The target was an HTH cro/C1-type domain-containing protein from Bacillota.

Target sequence: MPISIKLKEILKERDLSQRELARITGLRPNTISHLCSDNVDRVYLSTIETVCKVLDIDIQELIEVE

Starting nanobody binder, numbered sequentially along the chain: QWQLVESGGGLVQAGGSLRLSCTASGFTYPVYIEGWYRQTAGNEREWVAWIYSSGRIYVADSVEGRFTISRDNAKNTVYLQMNSLKPEDTAVYYCAALERNPRIYRGKMYWGQGTPVTVSS

Predicted complex (target, then binder):
């Protein structure tokens, strides 16, 4: 069952650029762009926590399990 | 019937100040006014500032130090204090609210109708 990260969709709905998210999270721009890609096979738990906090979302909104 | 009502826009000279207000009413479910966006003609809407129910604040780099966002919970109102205004701040300013229902993976974003701000040189 695939696991997907919905960051790209969330950013579109919030009208927030990847650059702005990188700035307010303090994460590297390439970390944000990778999380928005189709090829994510690993992610630090601290990255998940930071993104969820900054976007004020639950982990269930960010990570979908099919 | 829900409403998001913006006010406080207008014409102001560069270096001046404006205070925008956004008030939410009529929602029957948890919705938080999250903040402000702006849009110039021919461009996509851009994020300006957020204030969460926790009090956490995020501000876009382009307005940091000039704009301040605040909330008055008693009035269910979010304010954007805009100081040291520049002609490039000219835009239609929208308030935005996010549905915060924990039983829905994706809450809906709600937008006001916008309040125009013009900064003349």
């Amino acid at each position: 069952m695939p696991i997907s990260i919905k960051l790209k969709e969330i950013l579109k709905e919030r009208d927030l650029s990847q650059r702005e998210l990188a700035r307010i999270t303090g994460l590297r721009p390439n970390t944000i762009s990778h999380l928005c890609s189709d090829n994510v096979d690993r992610v630090y738990l601290s990255t998940i926590e930071t993104v969820c906090k900054v976007l004020d979302i639950d982990i269930q909104e960010l990570i979908e399990v099919e | 019937q829900w409403q998001l009502v913006e006010s406080g826009g207008g014409l102001v000279q560069a270096g001046g100040s404006l205070r925008l207000s956004c008030t939410a009413s009529g929602f029957t479910y948890p919705v938080y006014i999250e903040g402000w966006y702006r849009q110039t003609a021919g461009n996509e809407r851009e994020w300006v500032a957020w204030i969460y129910s926790s009090g956490r604040i995020y501000v876009a780099d382009s307005v940091e130090g000039r704009f301040t966002i605040s909330r008055d919970n008693a009035k269910n109102t979010v304010y954007l204090q805009m100081n040291s205004l520049k002609p490039e701040d000219t835009a239609v300013y929208y308030c935005a609210a996010l549905e915060r229902n924990p039983r829905i993976y994706r809450g809906k974003m709600y937008w006001g109708q916008g309040t125009p701000v013009t900064v003349s040189s």

All structures and binding effects described here are model predictions, and experiments might show something different.

The first variant combined R106N and M109L in the binder's CDR3. R106 had formed salt bridges with target E13 and E61 and rested against I10, while M109 had lain against target R14. The variant was predicted to bind worse, so the starting design remained the reference, the best design so far. No reliable binding pose emerged. Removing a positive charge from between two glutamates was a plausible cost, but it could not be separated from the change at 109.

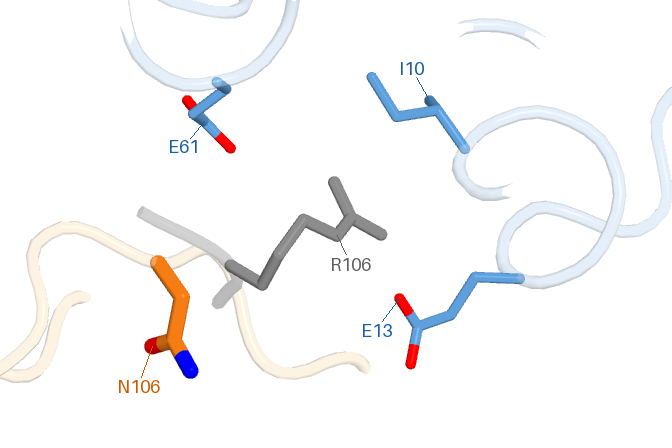
R106N overlaid on the reference pose near target I10, E13 and E61, with the old side chain gray, the new one orange and target residues blue. Here and below, any dashes link polar atoms that lie close in one sampled model; the discussion ignores those that don't recur across predictions.

Y52E replaced a CDR2 tyrosine that had hydrogen-bonded to the backbone of target V54 and packed against V54 and D56. The modelled interface deteriorated, and the mutation was dropped. The binder's placement became uncertain, perhaps because glutamate gave up the ring's packing and brought a negative charge close to target D56.

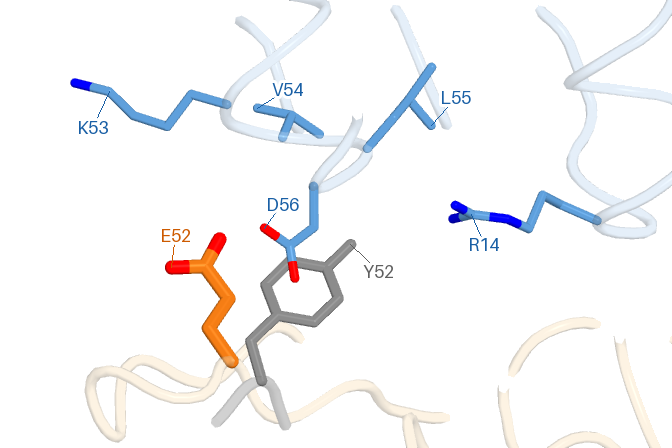
Y52E overlaid on the reference pose, with target R14, V54 and D56.

Next, Y52R changed the same tyrosine beside target V54 and D56, while G107S replaced a CDR3 glycine with no consistent target contact. This pair was predicted to bind better and became the reference. R52 kept the backbone hydrogen bond to target V54 and lay against D56, despite the like charge of target R14 nearby. S107 hydrogen-bonded to target E61 through both backbone and side chain. Binder S53 also gained a backbone bond to target D56, although binder E34 and Y37 lost contacts with target R14. The new hydrogen bonds may have outweighed those losses, but neither mutation could be credited alone.

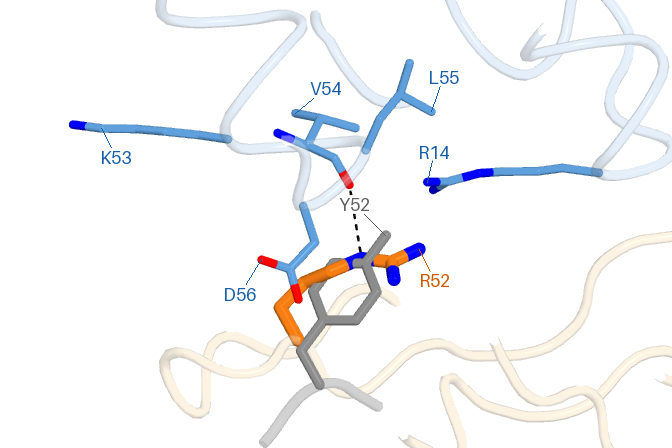
Y52R beside target R14, V54 and D56.

R52K exchanged that arginine, with its contacts to target V54 and D56, for another positive residue. Predicted binding was worse, and R52 stayed. Lysine made the same kinds of contact, and binder R45 gained a salt bridge to target D15, so the contacts did not explain the result. Positive charge alone seemed insufficient at this position.

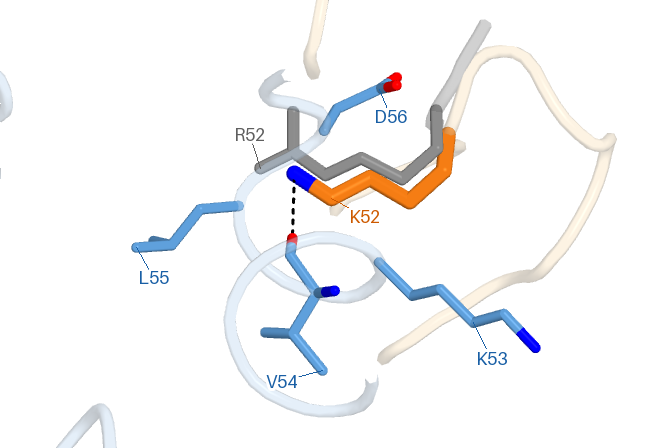
R52K alongside target K53, V54, L55 and D56.

In CDR2, W50Y altered a tryptophan seated on the hydrophobic target residues L16, I24 and V54. The modelled interface deteriorated, leaving W50 in place. Tyrosine only grazed those residues, which suggested that its smaller, more polar side chain could not cover the patch as the indole had.

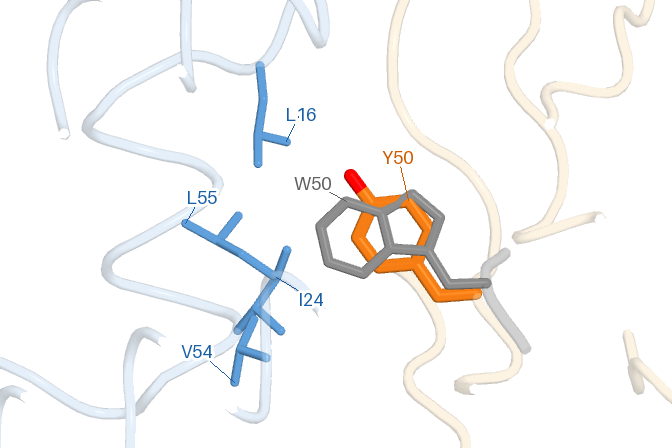
W50Y facing target L16, I24, V54 and L55.

R52W put an aromatic residue where arginine had bonded to the backbone of target V54 and leaned on D56. Predicted binding was about the same, and the reference was kept. Tryptophan preserved the backbone bond, packed against target L55 and D56, and removed the like charge near target R14. Binder Y37 gained contacts with target R14 and D15, whereas binder S53 lost its bonds to target D56. These changes may have balanced out, with a broad, flat hydrogen-bond donor serving whether charged or not.

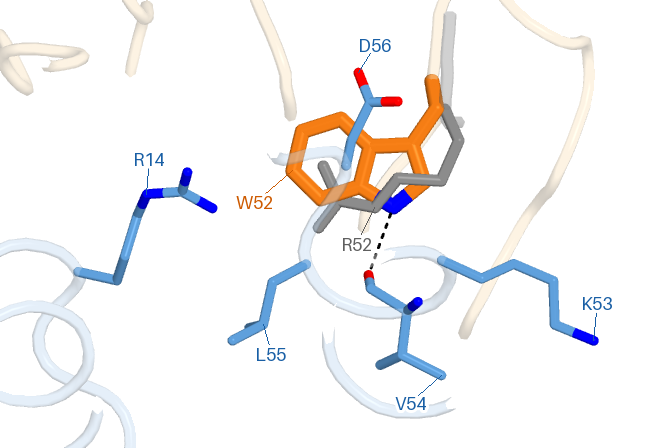
R52W with target R14, V54, L55 and D56.

The CDR3 mutation M109D replaced a methionine that had packed against target E13 and R14 and bonded to E13 through its own backbone. The variant was predicted to bind far worse and was set aside. It had no dependable pose. Aspartate probably lacked the reach and nonpolar surface to lie along those long side chains, and its charge may have repelled target E13.

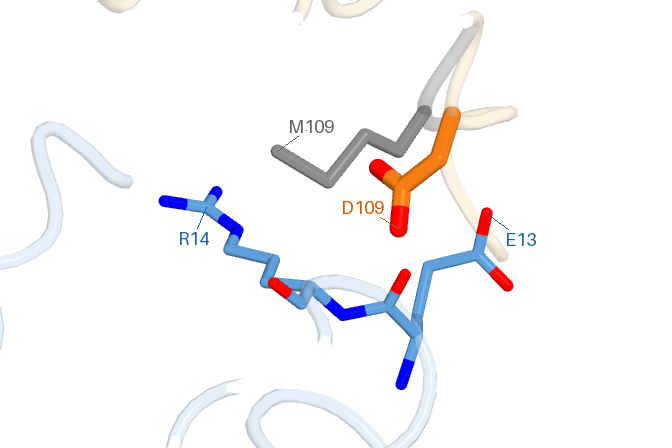
M109D overlaid on the reference pose, next to target E13 and R14.

Y105S removed a CDR3 ring that had rested on target Q60. The modelled interface was about as good as before, so Y105 was retained. Serine made only glancing contact with target Q60 and E61, while binder Y37 gained a bond to the backbone of target R14 and binder W47 reached target L16. Either the ring contributed little or those gains offset its loss.

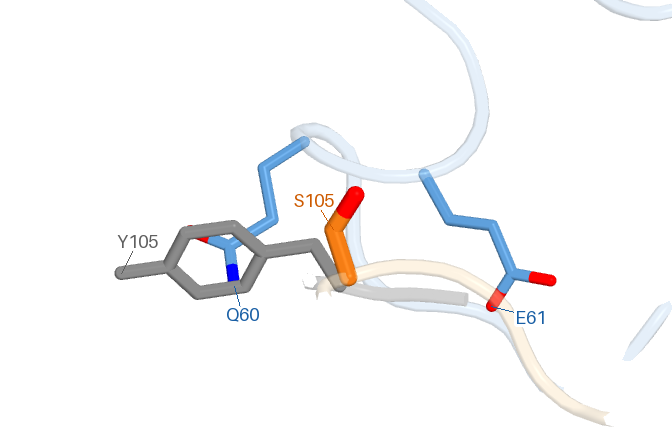
Y105S near target Q60 and E61.

R52Y and Y105G were then made together, affecting the arginine on target V54 and D56 and the tyrosine on target Q60. The combination was predicted to bind worse and was not kept. Y52 made its original contacts, and G105 had no stable partner. Binder E34, Y37 and R45 regained bonds to target R14 or D15, but binder S53 lost its bonds to target D56. That loss had been tolerated with R52W, so it was unlikely to be the whole explanation. Glycine might also have loosened CDR3.

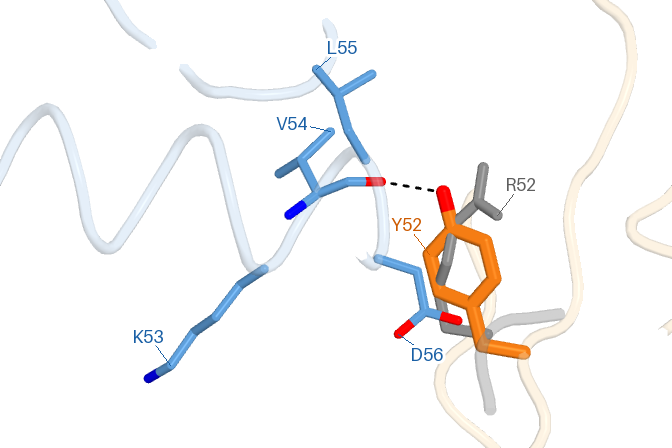
R52Y beside target K53, V54, L55 and D56.

Y58L changed a CDR2 tyrosine lying on target I24 and V54. There was no appreciable change in predicted binding, and the reference stood. Leucine only brushed those residues. Elsewhere, binder R52 gained a bond to the backbone of target L55, and binder W111 lost contact with target D15. A smaller hydrophobic residue appeared adequate at 58, possibly helped by the adjustment around it.

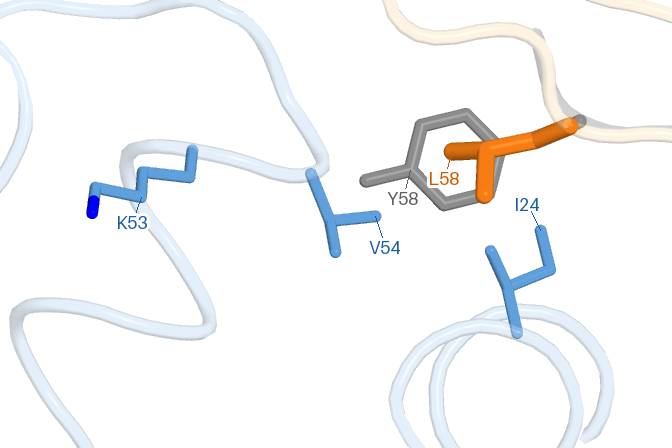
Y58L opposite target I24, K53 and V54.

S54D introduced a negative charge at a CDR2 position with no persistent target contact. The modelled interface improved, and this variant became the reference. D54 did not engage the target either, but binder Y37 gained a bond to the backbone of target R14, binder R45 a salt bridge to target D15, and binder W47 packing against target L16. The benefit was presumably indirect, perhaps from a shift in how these framework residues were seated.

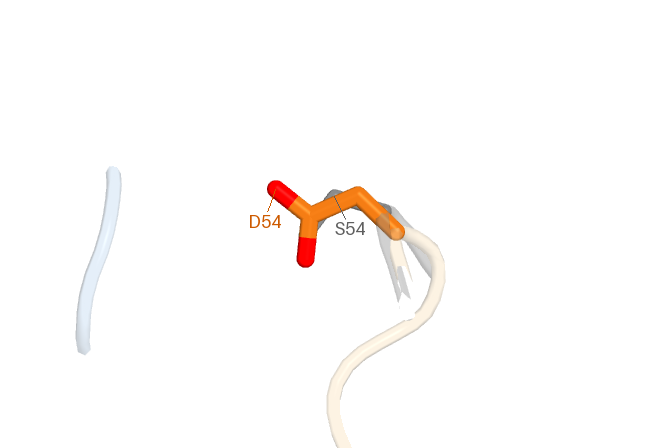
S54D, with no target residue near enough to be drawn.

In CDR3, P102Y replaced a proline that had made no regular contact with the target. The resulting design was predicted to bind better and was carried forward as the reference. Y102 merely skimmed target D58. Binder R106 gained a salt bridge with target E64 while approaching the like-charged target K6, and binder Y32 lost a hydrogen bond to target D56. Releasing proline's backbone constraint may have mattered more than any packing by the new ring.

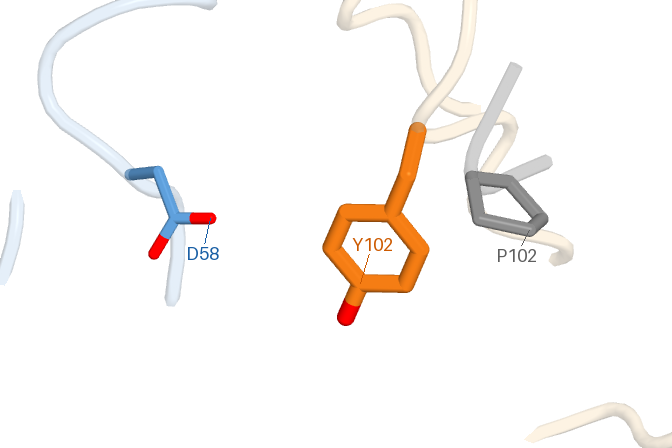
P102Y near target D58.

I33M altered a CDR1 isoleucine with no lasting contact of its own. The modelled interface deteriorated sharply, so I33 stayed. Methionine reached target L55 and D56, but binder W50 lost its packing on target V54, and binder W47 lost its backbone bond to target E20. The branched isoleucine may have supported the surrounding binding surface, in which case the new contacts came at the expense of better ones.

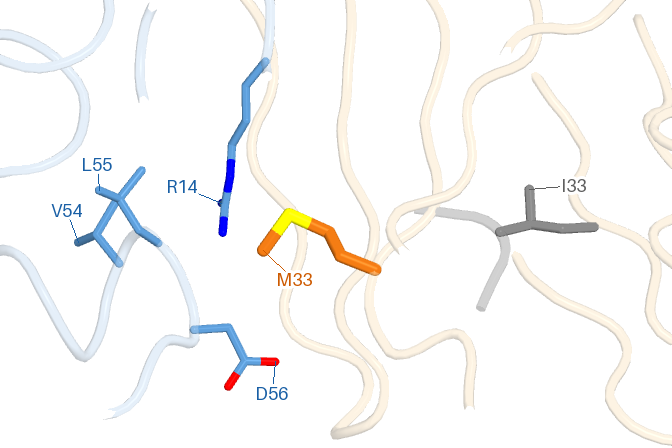
I33M with target R14, V54, L55 and D56, the reference binder overlaid on the variant's pose.

Another variant paired R100H with Y102N in CDR3. R100 had held target D56 through a salt bridge and a hydrogen bond to its backbone, while sitting near the positive target R14. Y102 had lightly touched target D58. Binding was predicted to be far worse, and neither mutation was kept. H100 scarcely reached target D56, N102 remained marginal at target D58, and binder D61 lost its salt bridge to target R23. Losing the arginine's grip was a likely cause, though the pair did not isolate it.

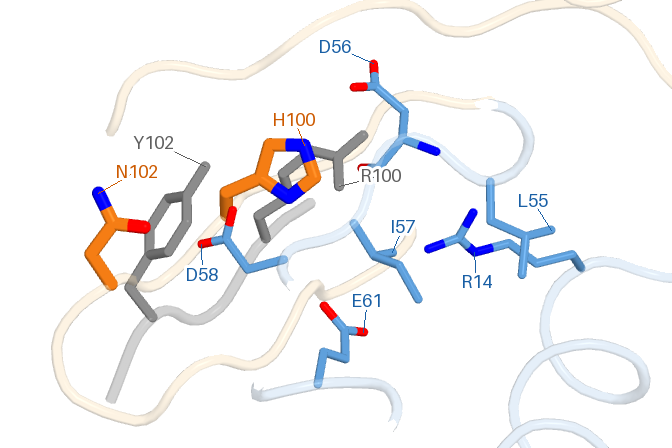
R100H and Y102N with target R14, D56 and D58.

W50Y and Y58E together changed the CDR2 rings over the hydrophobic patch. W50 had covered target L16, I24, V54 and L55, and Y58 had shared I24 and V54. The variant was predicted to bind far worse and was discarded. It could not be placed reliably on the target. W50Y had already been unfavorable in an earlier reference, and a carboxylate beside nonpolar residues may have added to the penalty.

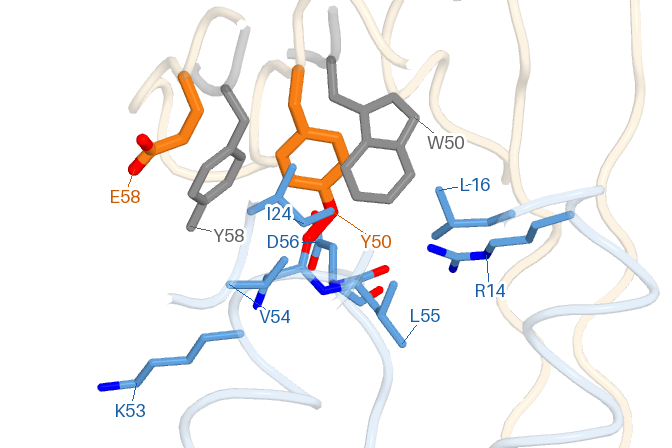
W50Y and Y58E with target L16, I24, V54 and L55.

Y58W enlarged the ring that had rested on target I24 and V54. A large deterioration of the modelled interface followed, and Y58 was retained. Tryptophan still packed against both residues, but binder W50 and R52 lost contacts with target L55, and the salt bridge from binder D61 to target R23 disappeared. Since leucine had been tolerated, the extra bulk may have pushed neighboring contacts out of position.

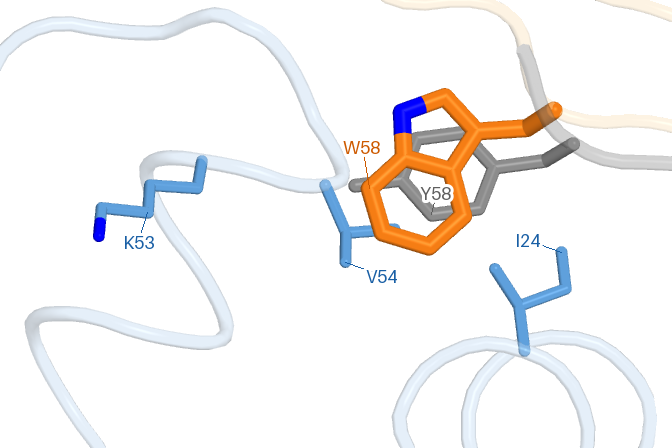
Y58W beside target I24, K53 and V54.

R100Y replaced the arginine that had engaged both the side chain and the backbone of target D56. This variant was predicted to bind worse, leaving the reference unchanged. Tyrosine instead packed against target D58 and hydrogen-bonded to it, while binder R45 and W47 lost contacts with target D15, L16 and E20. A neutral contact with target D58 apparently did not make up for the charge pair with D56.

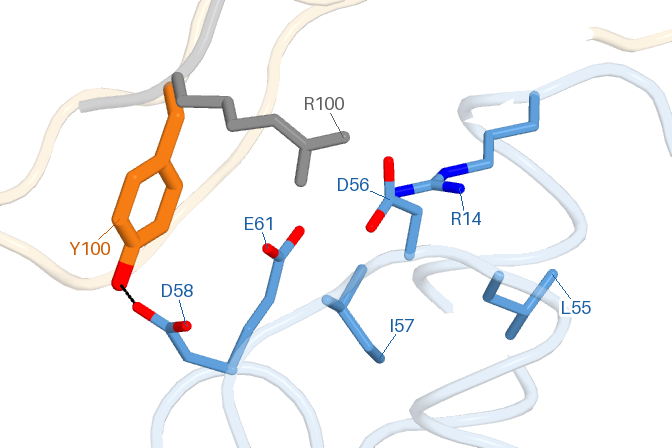
R100Y with target R14, D56 and D58.

Y32L in CDR1 was combined with Y58R in CDR2. Y32 had been in faint contact with target D56, and Y58 had lain over target I24 and V54. Predicted binding was much worse, so both tyrosines stayed. No trustworthy pose was obtained. A charge against the hydrophobic patch was again a plausible cause, but a contribution from Y32L could not be excluded.

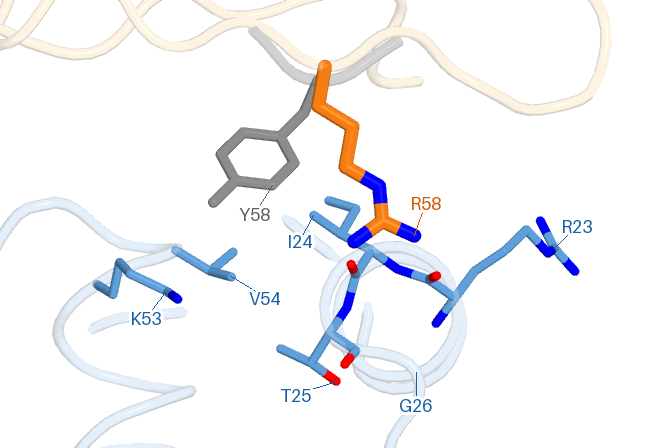
Y58R overlaid on the reference pose, near target R23, I24, K53 and V54.

W50I substituted a branched aliphatic side chain for the indole spanning target L16, I24, V54 and L55. The modelled interface deteriorated greatly, and the mutation was rejected. Isoleucine made no sustained target contact, and binder Y37 and D61 lost their bonds to target R14 and R23, respectively. Together with W50Y, this suggested that the position needed the reach and breadth of tryptophan as well as hydrophobicity.

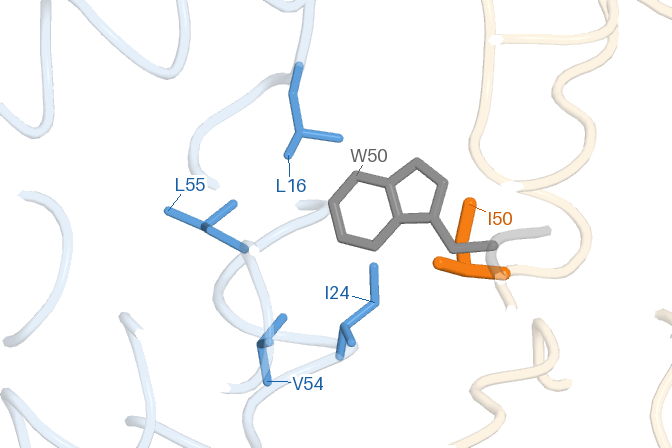
W50I facing target L16, I24, V54 and L55.

The best design overall carried Y52R, S54D, P102Y and G107S. It was predicted to bind far better than the starting nanobody, with moderate confidence in its modelled interface.

Final sequence: QWQLVESGGGLVQAGGSLRLSCTASGFTYPVYIEGWYRQTAGNEREWVAWIRSDGRIYVADSVEGRFTISRDNAKNTVYLQMNSLKPEDTAVYYCAALERNYRIYRSKMYWGQGTPVTVSS

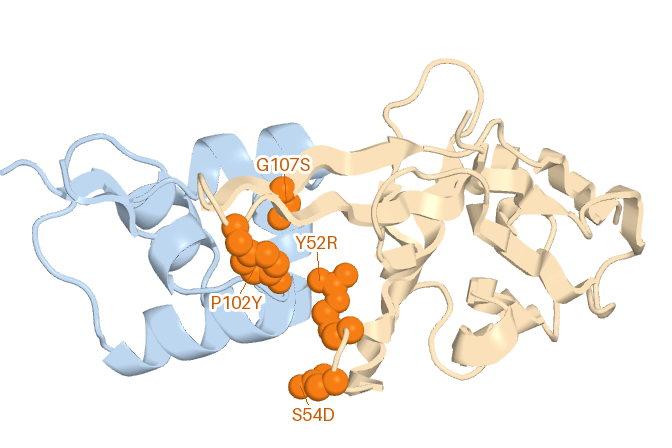
The whole final complex, with the target pale blue, the binder pale orange and the side chains that differ from the start as orange spheres.

Taken together, the predictions favored a binder that covered the target's hydrophobic patch of L16, I24, V54 and L55. Tryptophan at binder position 50 was central, supported by framework W47 and by tyrosine or leucine at 58. Around target D56, they favored arginine at binder position 100, hydrogen bonds from S53, and arginine or tryptophan at 52 to bond with the backbone of target V54, although tryptophan did without the S53 bonds.

Along the target's charged stretch of E13, R14 and D15, the preferred design used binder M109 for packing and E34, Y37 and R45 for polar contacts. Binder D61 paired with target R23, binder R106 with target E64, and binder S107 with target E61. Aspartate at 54 and tyrosine at 102 of the binder were favored despite little or no direct contact, while 105 tolerated serine.

The predictions argued against smaller residues at binder position 50, tryptophan at 58, glutamate or lysine at 52, aspartate at 109, methionine at 33 and giving up R100. Charged residues at 58 also looked unfavorable, though they were tried only alongside other mutations.